Predicted effects of mutations in an antibody Fv against the multidrug resistance operon repressor

The target is the multidrug resistance operon repressor from Photobacterium damselae.

Target sequence: MNDEKKIELVKELARLMMVTRSQIQQQMKRHDLPCNVESVRTLDELLNHPGINSHQLCQLTGFDKAHIARKVTEFEQKQLVYRQKDQKDKRITQLYLTAEGMDVARCCITLRNQTVLELMAGIQPNALESLNIFLESFKAENQK

Starting antibody Fv, numbered sequentially along each chain: VH: QITLKESGPTLVKPTQTLTLTCTFSGFSISTPGQMASWIRQPPGKALEWLASIYSTDRKFYNPSLKSRLTVTKDTSKNQVVLTMTNMDPVDTATYYCARPEGSYLAYWGQGTLVTVSS VL: DIQMTQSPSSLSTSVGDRVTITCRASQDIGKFLAWYQQKPGKAPKLLIYDATSLQSGVASRFSGSGSGTDFTFTISSLQPEDVATYFCQQYYIAFYTFGQGTKLEIK

All structures and outcomes here are computed predictions, and none rests on a binding measurement.

The first candidate changes heavy threonine 56 to asparagine in CDR-H2, and the predicted effect is strongly negative. In the starting design, which serves as the baseline, heavy Thr56 lies against target Gln79 and Glu100 and hydrogen bonds to the glutamate. With asparagine, the antibody cannot be placed reliably on the target. A longer amide may be a poor substitute for the short hydroxyl group here.

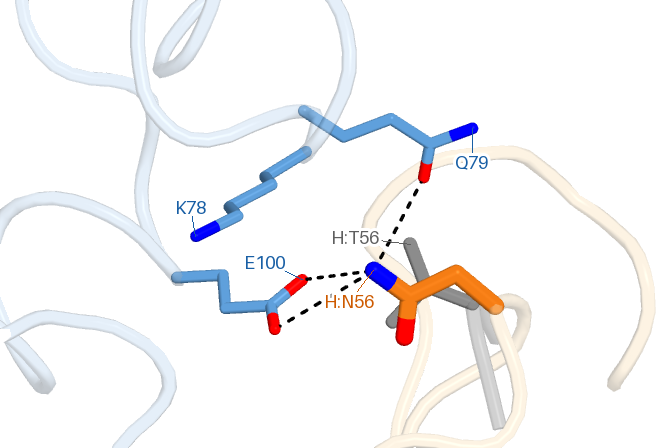
Heavy threonine 56 to asparagine, with the old side chain in gray, the new one in orange, and target Lys78, Gln79 and Glu100 in blue. Dashes in these pictures mark polar contacts in a single prediction; the text follows the consensus of the predictions, so the two can differ.

Mutating light tyrosine 91 to asparagine in CDR-L3 also has a strongly negative predicted effect. Light Tyr91 only grazes target Arg106, yet its replacement leaves no dependable model of the complex. So slight a contact does not explain the loss, although the ring may help support the binding loops.

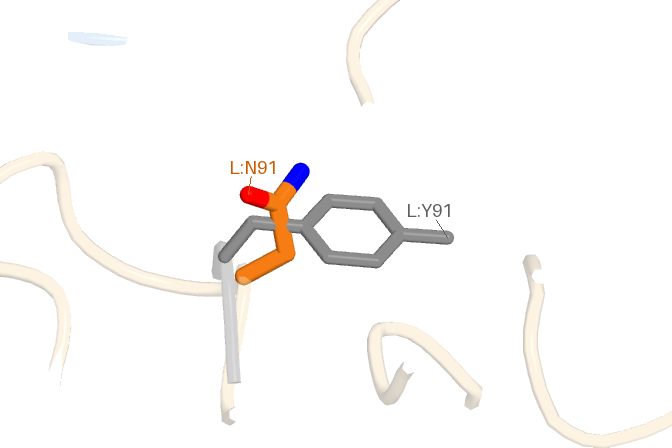
Light tyrosine 91 to asparagine, with the candidate overlaid on the baseline pose.

For heavy threonine 56 to glutamine, the predicted effect is negative. Glutamine still rests against target Gln79 but gives up both the packing and the hydrogen bond with target Glu100. Both amides can donate hydrogen bonds, so their results suggest that polarity is not enough and that length and geometry matter. The starting design remains the baseline.

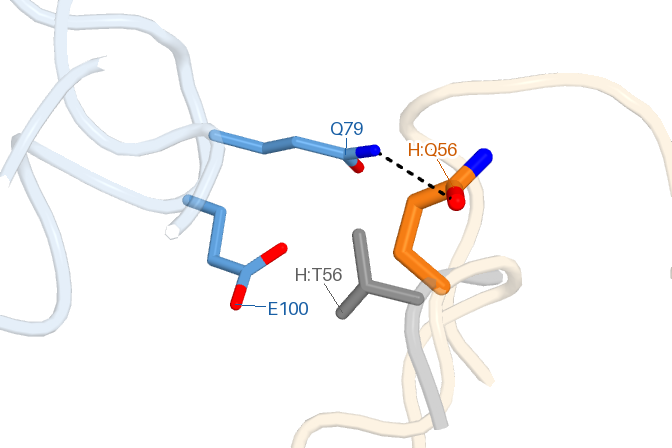
Heavy threonine 56 to glutamine, beside target Gln79 and Glu100.

The next candidate combines heavy phenylalanine 60 to tryptophan in CDR-H2, light phenylalanine 32 to serine in CDR-L1 and light phenylalanine 95 to threonine in CDR-L3. Its predicted effect is negative. The tryptophan meets target Cys107, whereas the old ring met target Leu33. Light Ser32 keeps only a trace of the contact with target Arg106, and light Thr95 loses the packing on target His31 and Cys107.

The antibody also shifts. Heavy Arg58 gains a hydrogen bond to the backbone of target Asp32, but light Ile93 leaves target Cys107 and Thr110, and the backbone of light Asp1 loses its hydrogen bond to target Gln114. Removing two aromatic rings from the light chain is a plausible cause, though no single mutation can be blamed.

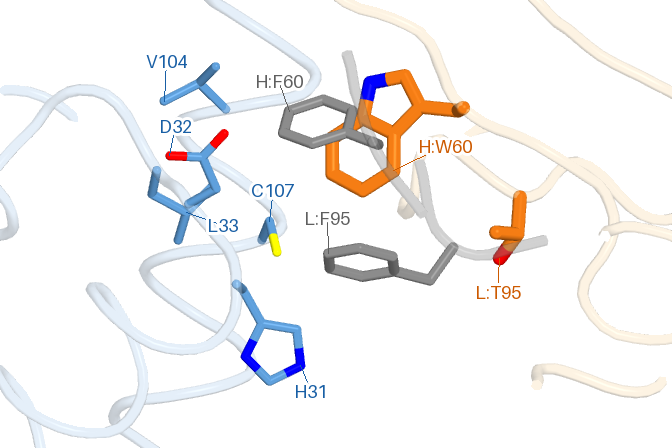
Heavy phenylalanine 60 to tryptophan and light phenylalanine 95 to threonine, near target His31, Leu33 and Cys107.

Changing heavy glycine 33 to aspartate in CDR-H1 gives a positive predicted effect. Glycine has no persistent contact with the target, while aspartate packs against target Ala99 at the start of a helix. The gain may come from this added contact, and a carboxylate generally suits the exposed backbone amides at a helix's amino end. This candidate becomes the baseline.

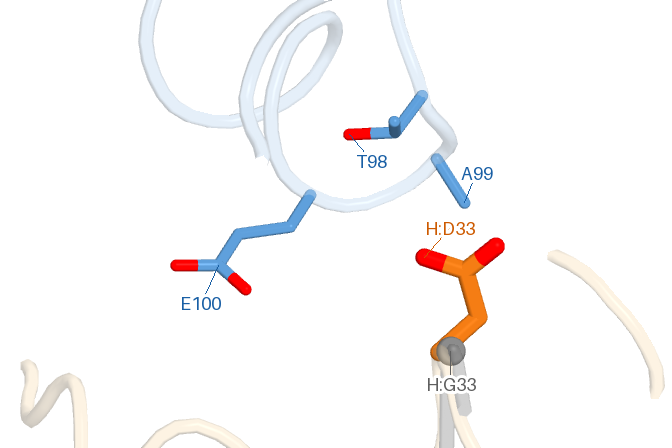
Heavy glycine 33 to aspartate, beside target Thr98, Ala99 and Glu100.

With heavy tyrosine 54 to glutamate in CDR-H2, the predicted effect is strongly negative. The tyrosine lies against target Glu100 and Asp103 and hydrogen bonds to the latter, whereas the candidate has no reliable placement. Glutamate removes the ring and its hydroxyl and would put a negative charge beside two acidic residues, which probably accounts for the result.

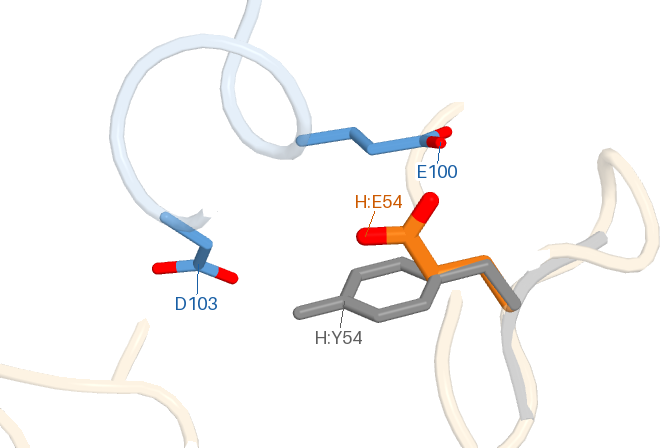
Heavy tyrosine 54 to glutamate, overlaid on the baseline pose with target Glu100 and Asp103.

The mutation of light alanine 94 to proline in CDR-L3 has a positive predicted effect. Alanine only brushes target Asp103 and Cys107, a helical turn apart, while proline packs against both. Elsewhere, heavy Asp33 gains contact with target Thr98. The compact ring seems to fit this face of the helix and may also steady the loop. Light Pro94 joins heavy Asp33 in the baseline.

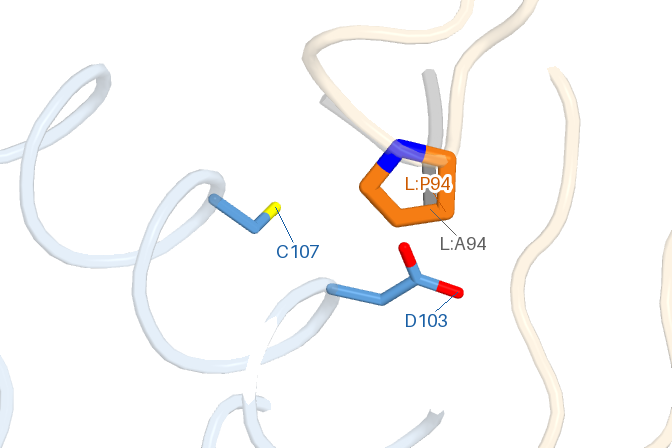
Light alanine 94 to proline, beside target Asp103 and Cys107.

Changing heavy arginine 58 to serine in CDR-H2 is predicted to be about neutral. In this baseline the arginine contacts target Glu100 and Val104 and forms a salt bridge with the glutamate. Serine offers a hydrogen bond to that glutamate instead. Heavy Tyr54 loses its packing on target Asp103, while heavy Asp33 no longer sits near the like charge of target Glu100. These changes may offset one another, and the salt bridge appears dispensable. The baseline keeps arginine.

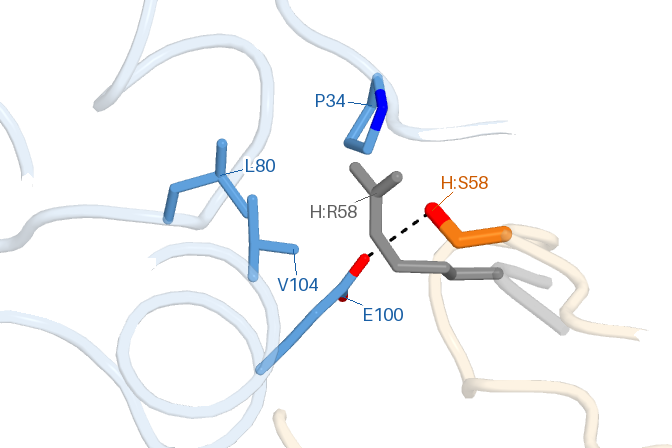
Heavy arginine 58 to serine, with target Pro34, Leu80, Glu100 and Val104.

Another candidate joins heavy arginine 58 to glutamine with two CDR-L3 mutations, light tyrosine 92 to alanine and light proline 94 to serine. Together their predicted effect is roughly neutral. Heavy Gln58 stays against target Glu100, without the salt bridge or the contact with target Val104. Light Ala92 meets target Thr110, in place of the tyrosine's packing and backbone hydrogen bond with target Arg106. Light Ser94 retains none of the proline's contacts.

The antibody settles in a different position. Heavy Pro32 now touches target Tyr82 and shares a backbone hydrogen bond with target Ala99, which heavy Met35 also contacts. Heavy Asp33 loses its packing on target Thr98 and Ala99 and its hydrogen bond to the latter's backbone. The new contacts may compensate for the lost ones, so the mutations need not be harmless individually. None is carried forward.

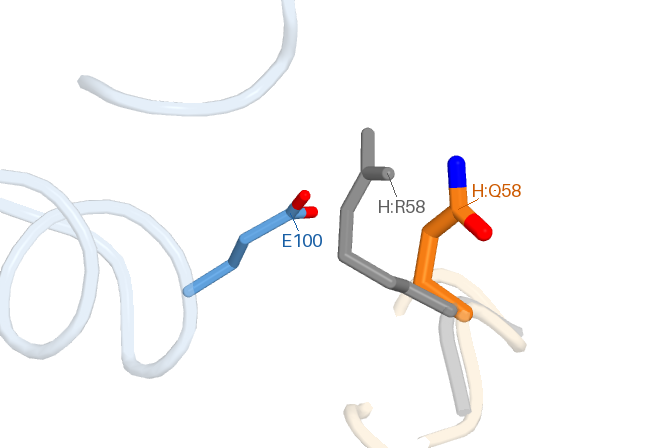
Heavy arginine 58 to glutamine near target Glu100, with the baseline antibody overlaid on the new pose.

Three CDR-H2 mutations come together next: heavy threonine 56 to serine, heavy arginine 58 to leucine and heavy phenylalanine 60 to leucine. The predicted effect is positive. Heavy Ser56 no longer packs on target Glu100 but preserves the hydrogen bond to it, along with the contact with target Gln79. Heavy Leu58 gives up the salt bridge and target Val104, resting against target Pro34 and Glu100. Heavy Leu60 merely skims target His31, Asp32 and Leu33, where phenylalanine packed on the last of these.

A short hydroxyl at heavy position 56 and a nonpolar side chain beside the target's proline may make a better fit, but the individual contributions are not separated. All three mutations enter the baseline.

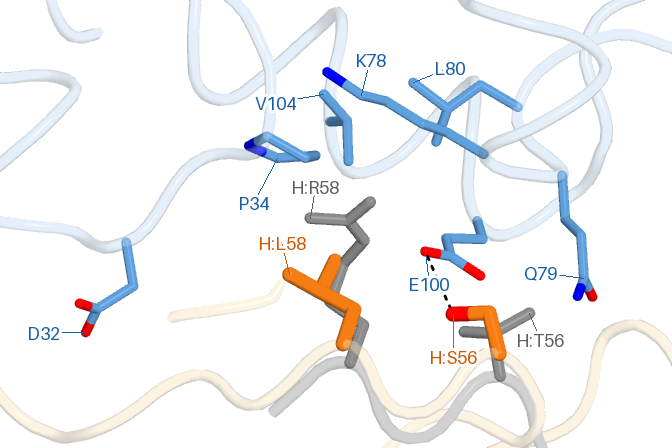
Heavy arginine 58 to leucine and heavy threonine 56 to serine, near target Pro34, Gln79, Glu100 and Val104.

For light proline 94 to histidine, the predicted effect is strongly negative. Packing against target Asp103 and Cys107 dwindles to glancing contact. The larger, more polar ring may fit poorly against the helix, and the loop may miss proline's backbone restraint.

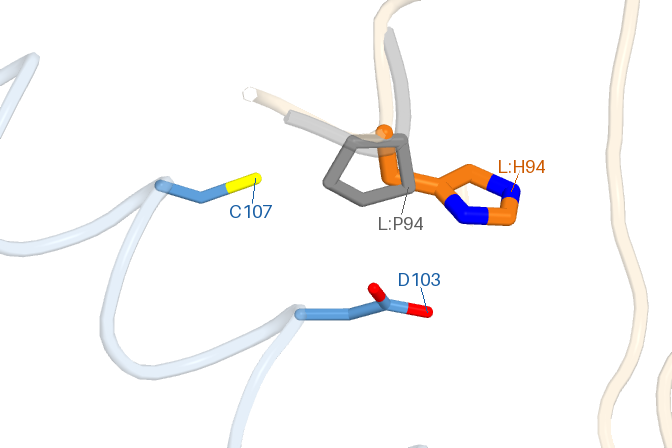
Light proline 94 to histidine, beside target Asp103 and Cys107.

Reverting heavy leucine 60 to phenylalanine has an essentially neutral predicted effect. The ring restores packing on target Leu33, while heavy Tyr54 loses its packing on target Asp103. Leucine stays in the baseline, but the similar outcomes suggest that the earlier CDR-H2 gain comes mainly from heavy Ser56, heavy Leu58 or both.

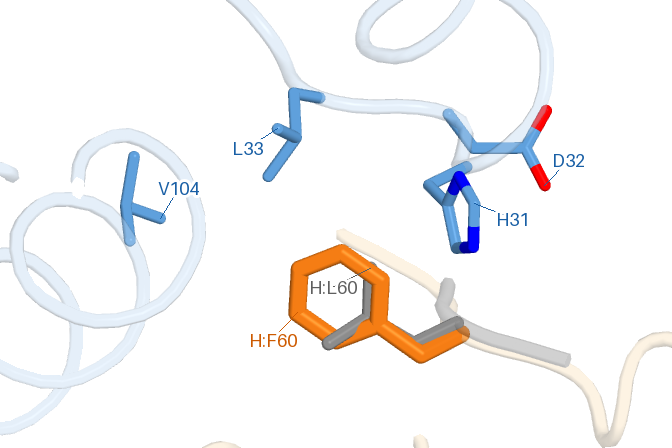
Heavy leucine 60 to phenylalanine, with target His31, Asp32, Leu33 and Val104.

A candidate carrying heavy tyrosine 54 to histidine, light glutamine 27 to threonine in CDR-L1 and light proline 94 to methionine shows a strongly negative predicted effect. Heavy His54 stays against target Glu100 but loses both the packing and the hydrogen bond with target Asp103. Light Thr27 drops faint contacts with target Thr110 and Gln114. Light Met94 keeps the proline's partners and also reaches target Val104.

Elsewhere, the backbone of light Asp1 gains a hydrogen bond to target Gln114, heavy Asp33 moves away from target Thr98 and the charge of Glu100, and heavy Ser56 leaves target Gln79. The added contacts evidently do not make up for the losses. Removal of the tyrosine or the proline could be responsible, in line with the single mutations at those positions.

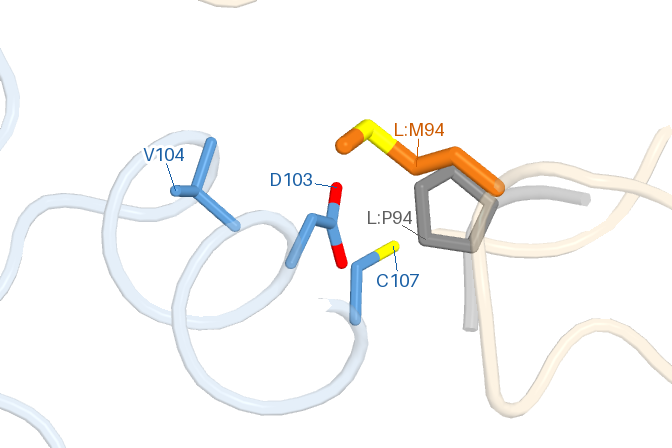
Light proline 94 to methionine, beside target Asp103, Val104 and Cys107.

Mutating light glutamine 27 to leucine makes little predicted difference. Glutamine brushes target Thr110 and Gln114, and leucine brushes only the threonine. This peripheral position appears to contribute little, and the baseline is unchanged.

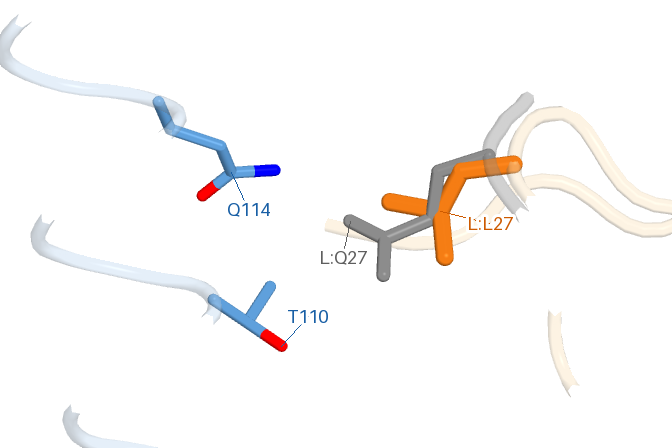
Light glutamine 27 to leucine, near target Thr110 and Gln114.

When heavy leucine 60 to asparagine and heavy tyrosine 61 to asparagine, both in CDR-H2, accompany light phenylalanine 95 to tyrosine, the predicted effect is strongly negative. Neither asparagine holds a contact, whereas the leucine skimmed target His31 through Leu33 and the tyrosine skimmed target Asp32. Light Tyr95 maintains packing on target His31 and Cys107 and adds a hydrogen bond to the histidine's backbone.

Light Asp1 gains its backbone hydrogen bond to target Gln114, but heavy Asp33 loses its packing on target Thr98 and its hydrogen bonds to the backbone of target Ala99 and Glu100. The asparagines may disturb the heavy chain's own packing, although this candidate cannot show which mutation does the harm.

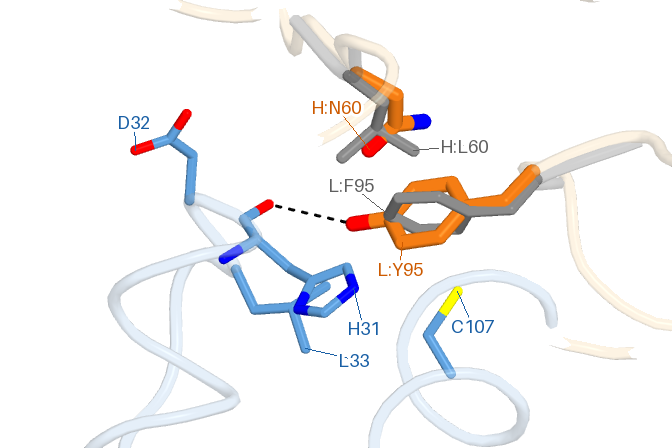
Light phenylalanine 95 to tyrosine and heavy leucine 60 to asparagine, with target His31, Asp32, Leu33 and Cys107.

Heavy tyrosine 54 to glutamate is then tested on the current baseline, and the predicted effect is again strongly negative. A tyrosine seated against target Glu100 and Asp103 gives way to a complex that cannot be modelled with confidence. The intervening gains do not offset the lost ring and the likely charge repulsion.

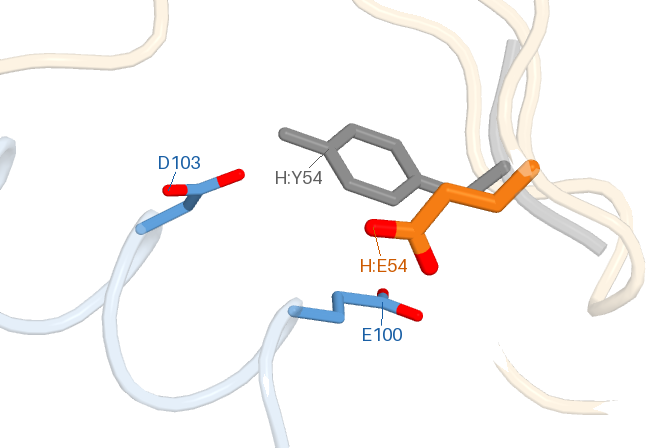
Heavy tyrosine 54 to glutamate, superimposed on the baseline pose beside target Glu100 and Asp103.

The best design overall carries heavy glycine 33 to aspartate, heavy threonine 56 to serine, heavy arginine 58 to leucine, heavy phenylalanine 60 to leucine and light alanine 94 to proline. Relative to the start, their combined predicted effect is strongly positive, and the interface is modelled with confidence.

Final design: VH: QITLKESGPTLVKPTQTLTLTCTFSGFSISTPDQMASWIRQPPGKALEWLASIYSSDLKLYNPSLKSRLTVTKDTSKNQVVLTMTNMDPVDTATYYCARPEGSYLAYWGQGTLVTVSS VL: DIQMTQSPSSLSTSVGDRVTITCRASQDIGKFLAWYQQKPGKAPKLLIYDATSLQSGVASRFSGSGSGTDFTFTISSLQPEDVATYFCQQYYIPFYTFGQGTKLEIK

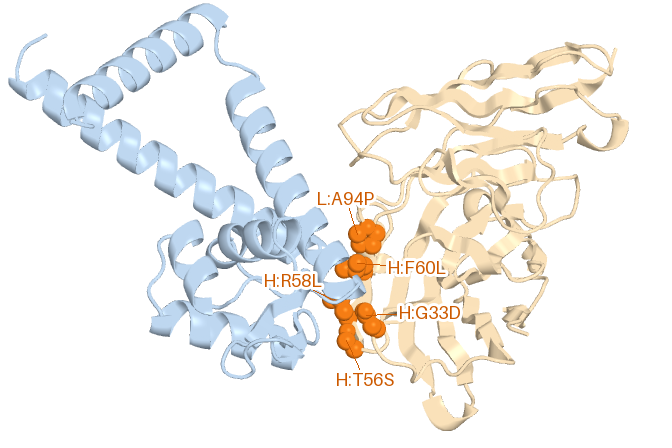
The whole final complex, with the target in pale blue, the antibody in pale orange and the side chains that differ from the start as orange spheres.

The predictions favor an antibody that follows the target helix from Ala99 to Thr110. At the helix's start, they favor aspartate at heavy 33, which packs on target Thr98 and Ala99 and hydrogen bonds to the backbone of target Ala99 and Glu100 despite the nearby like charge. The target's acidic side chains are best met by hydroxyls, with tyrosine at heavy 54 for Asp103 and serine or threonine at heavy 56 for Glu100. Heavy 58 needs no positive charge, and leucine there fits against target Pro34 and Glu100.

Farther along the helix, the predictions favor proline at light 94, against target Asp103 and Cys107. Aromatic and nonpolar residues complete this surface: light Phe32 and Tyr92 on target Arg106, light Ile93 on target Arg106, Cys107 and Thr110, and light Phe95 on target His31 and Cys107. Heavy framework Lys66 adds a salt bridge to target Asp32 and a hydrogen bond to the backbone of target Arg30, though no candidate tests its importance. Heavy 60 accepts leucine or phenylalanine, and light 27 accepts glutamine or leucine.

The predictions disfavor glutamate at heavy 54, amides at heavy 56, histidine at light 94 and asparagine in place of light Tyr91. With less certainty, because these mutations occur only in combinations, they also disfavor shrinking light Phe32 and Phe95, pairing heavy His54 with light Met94, and placing asparagines at heavy 60 and 61.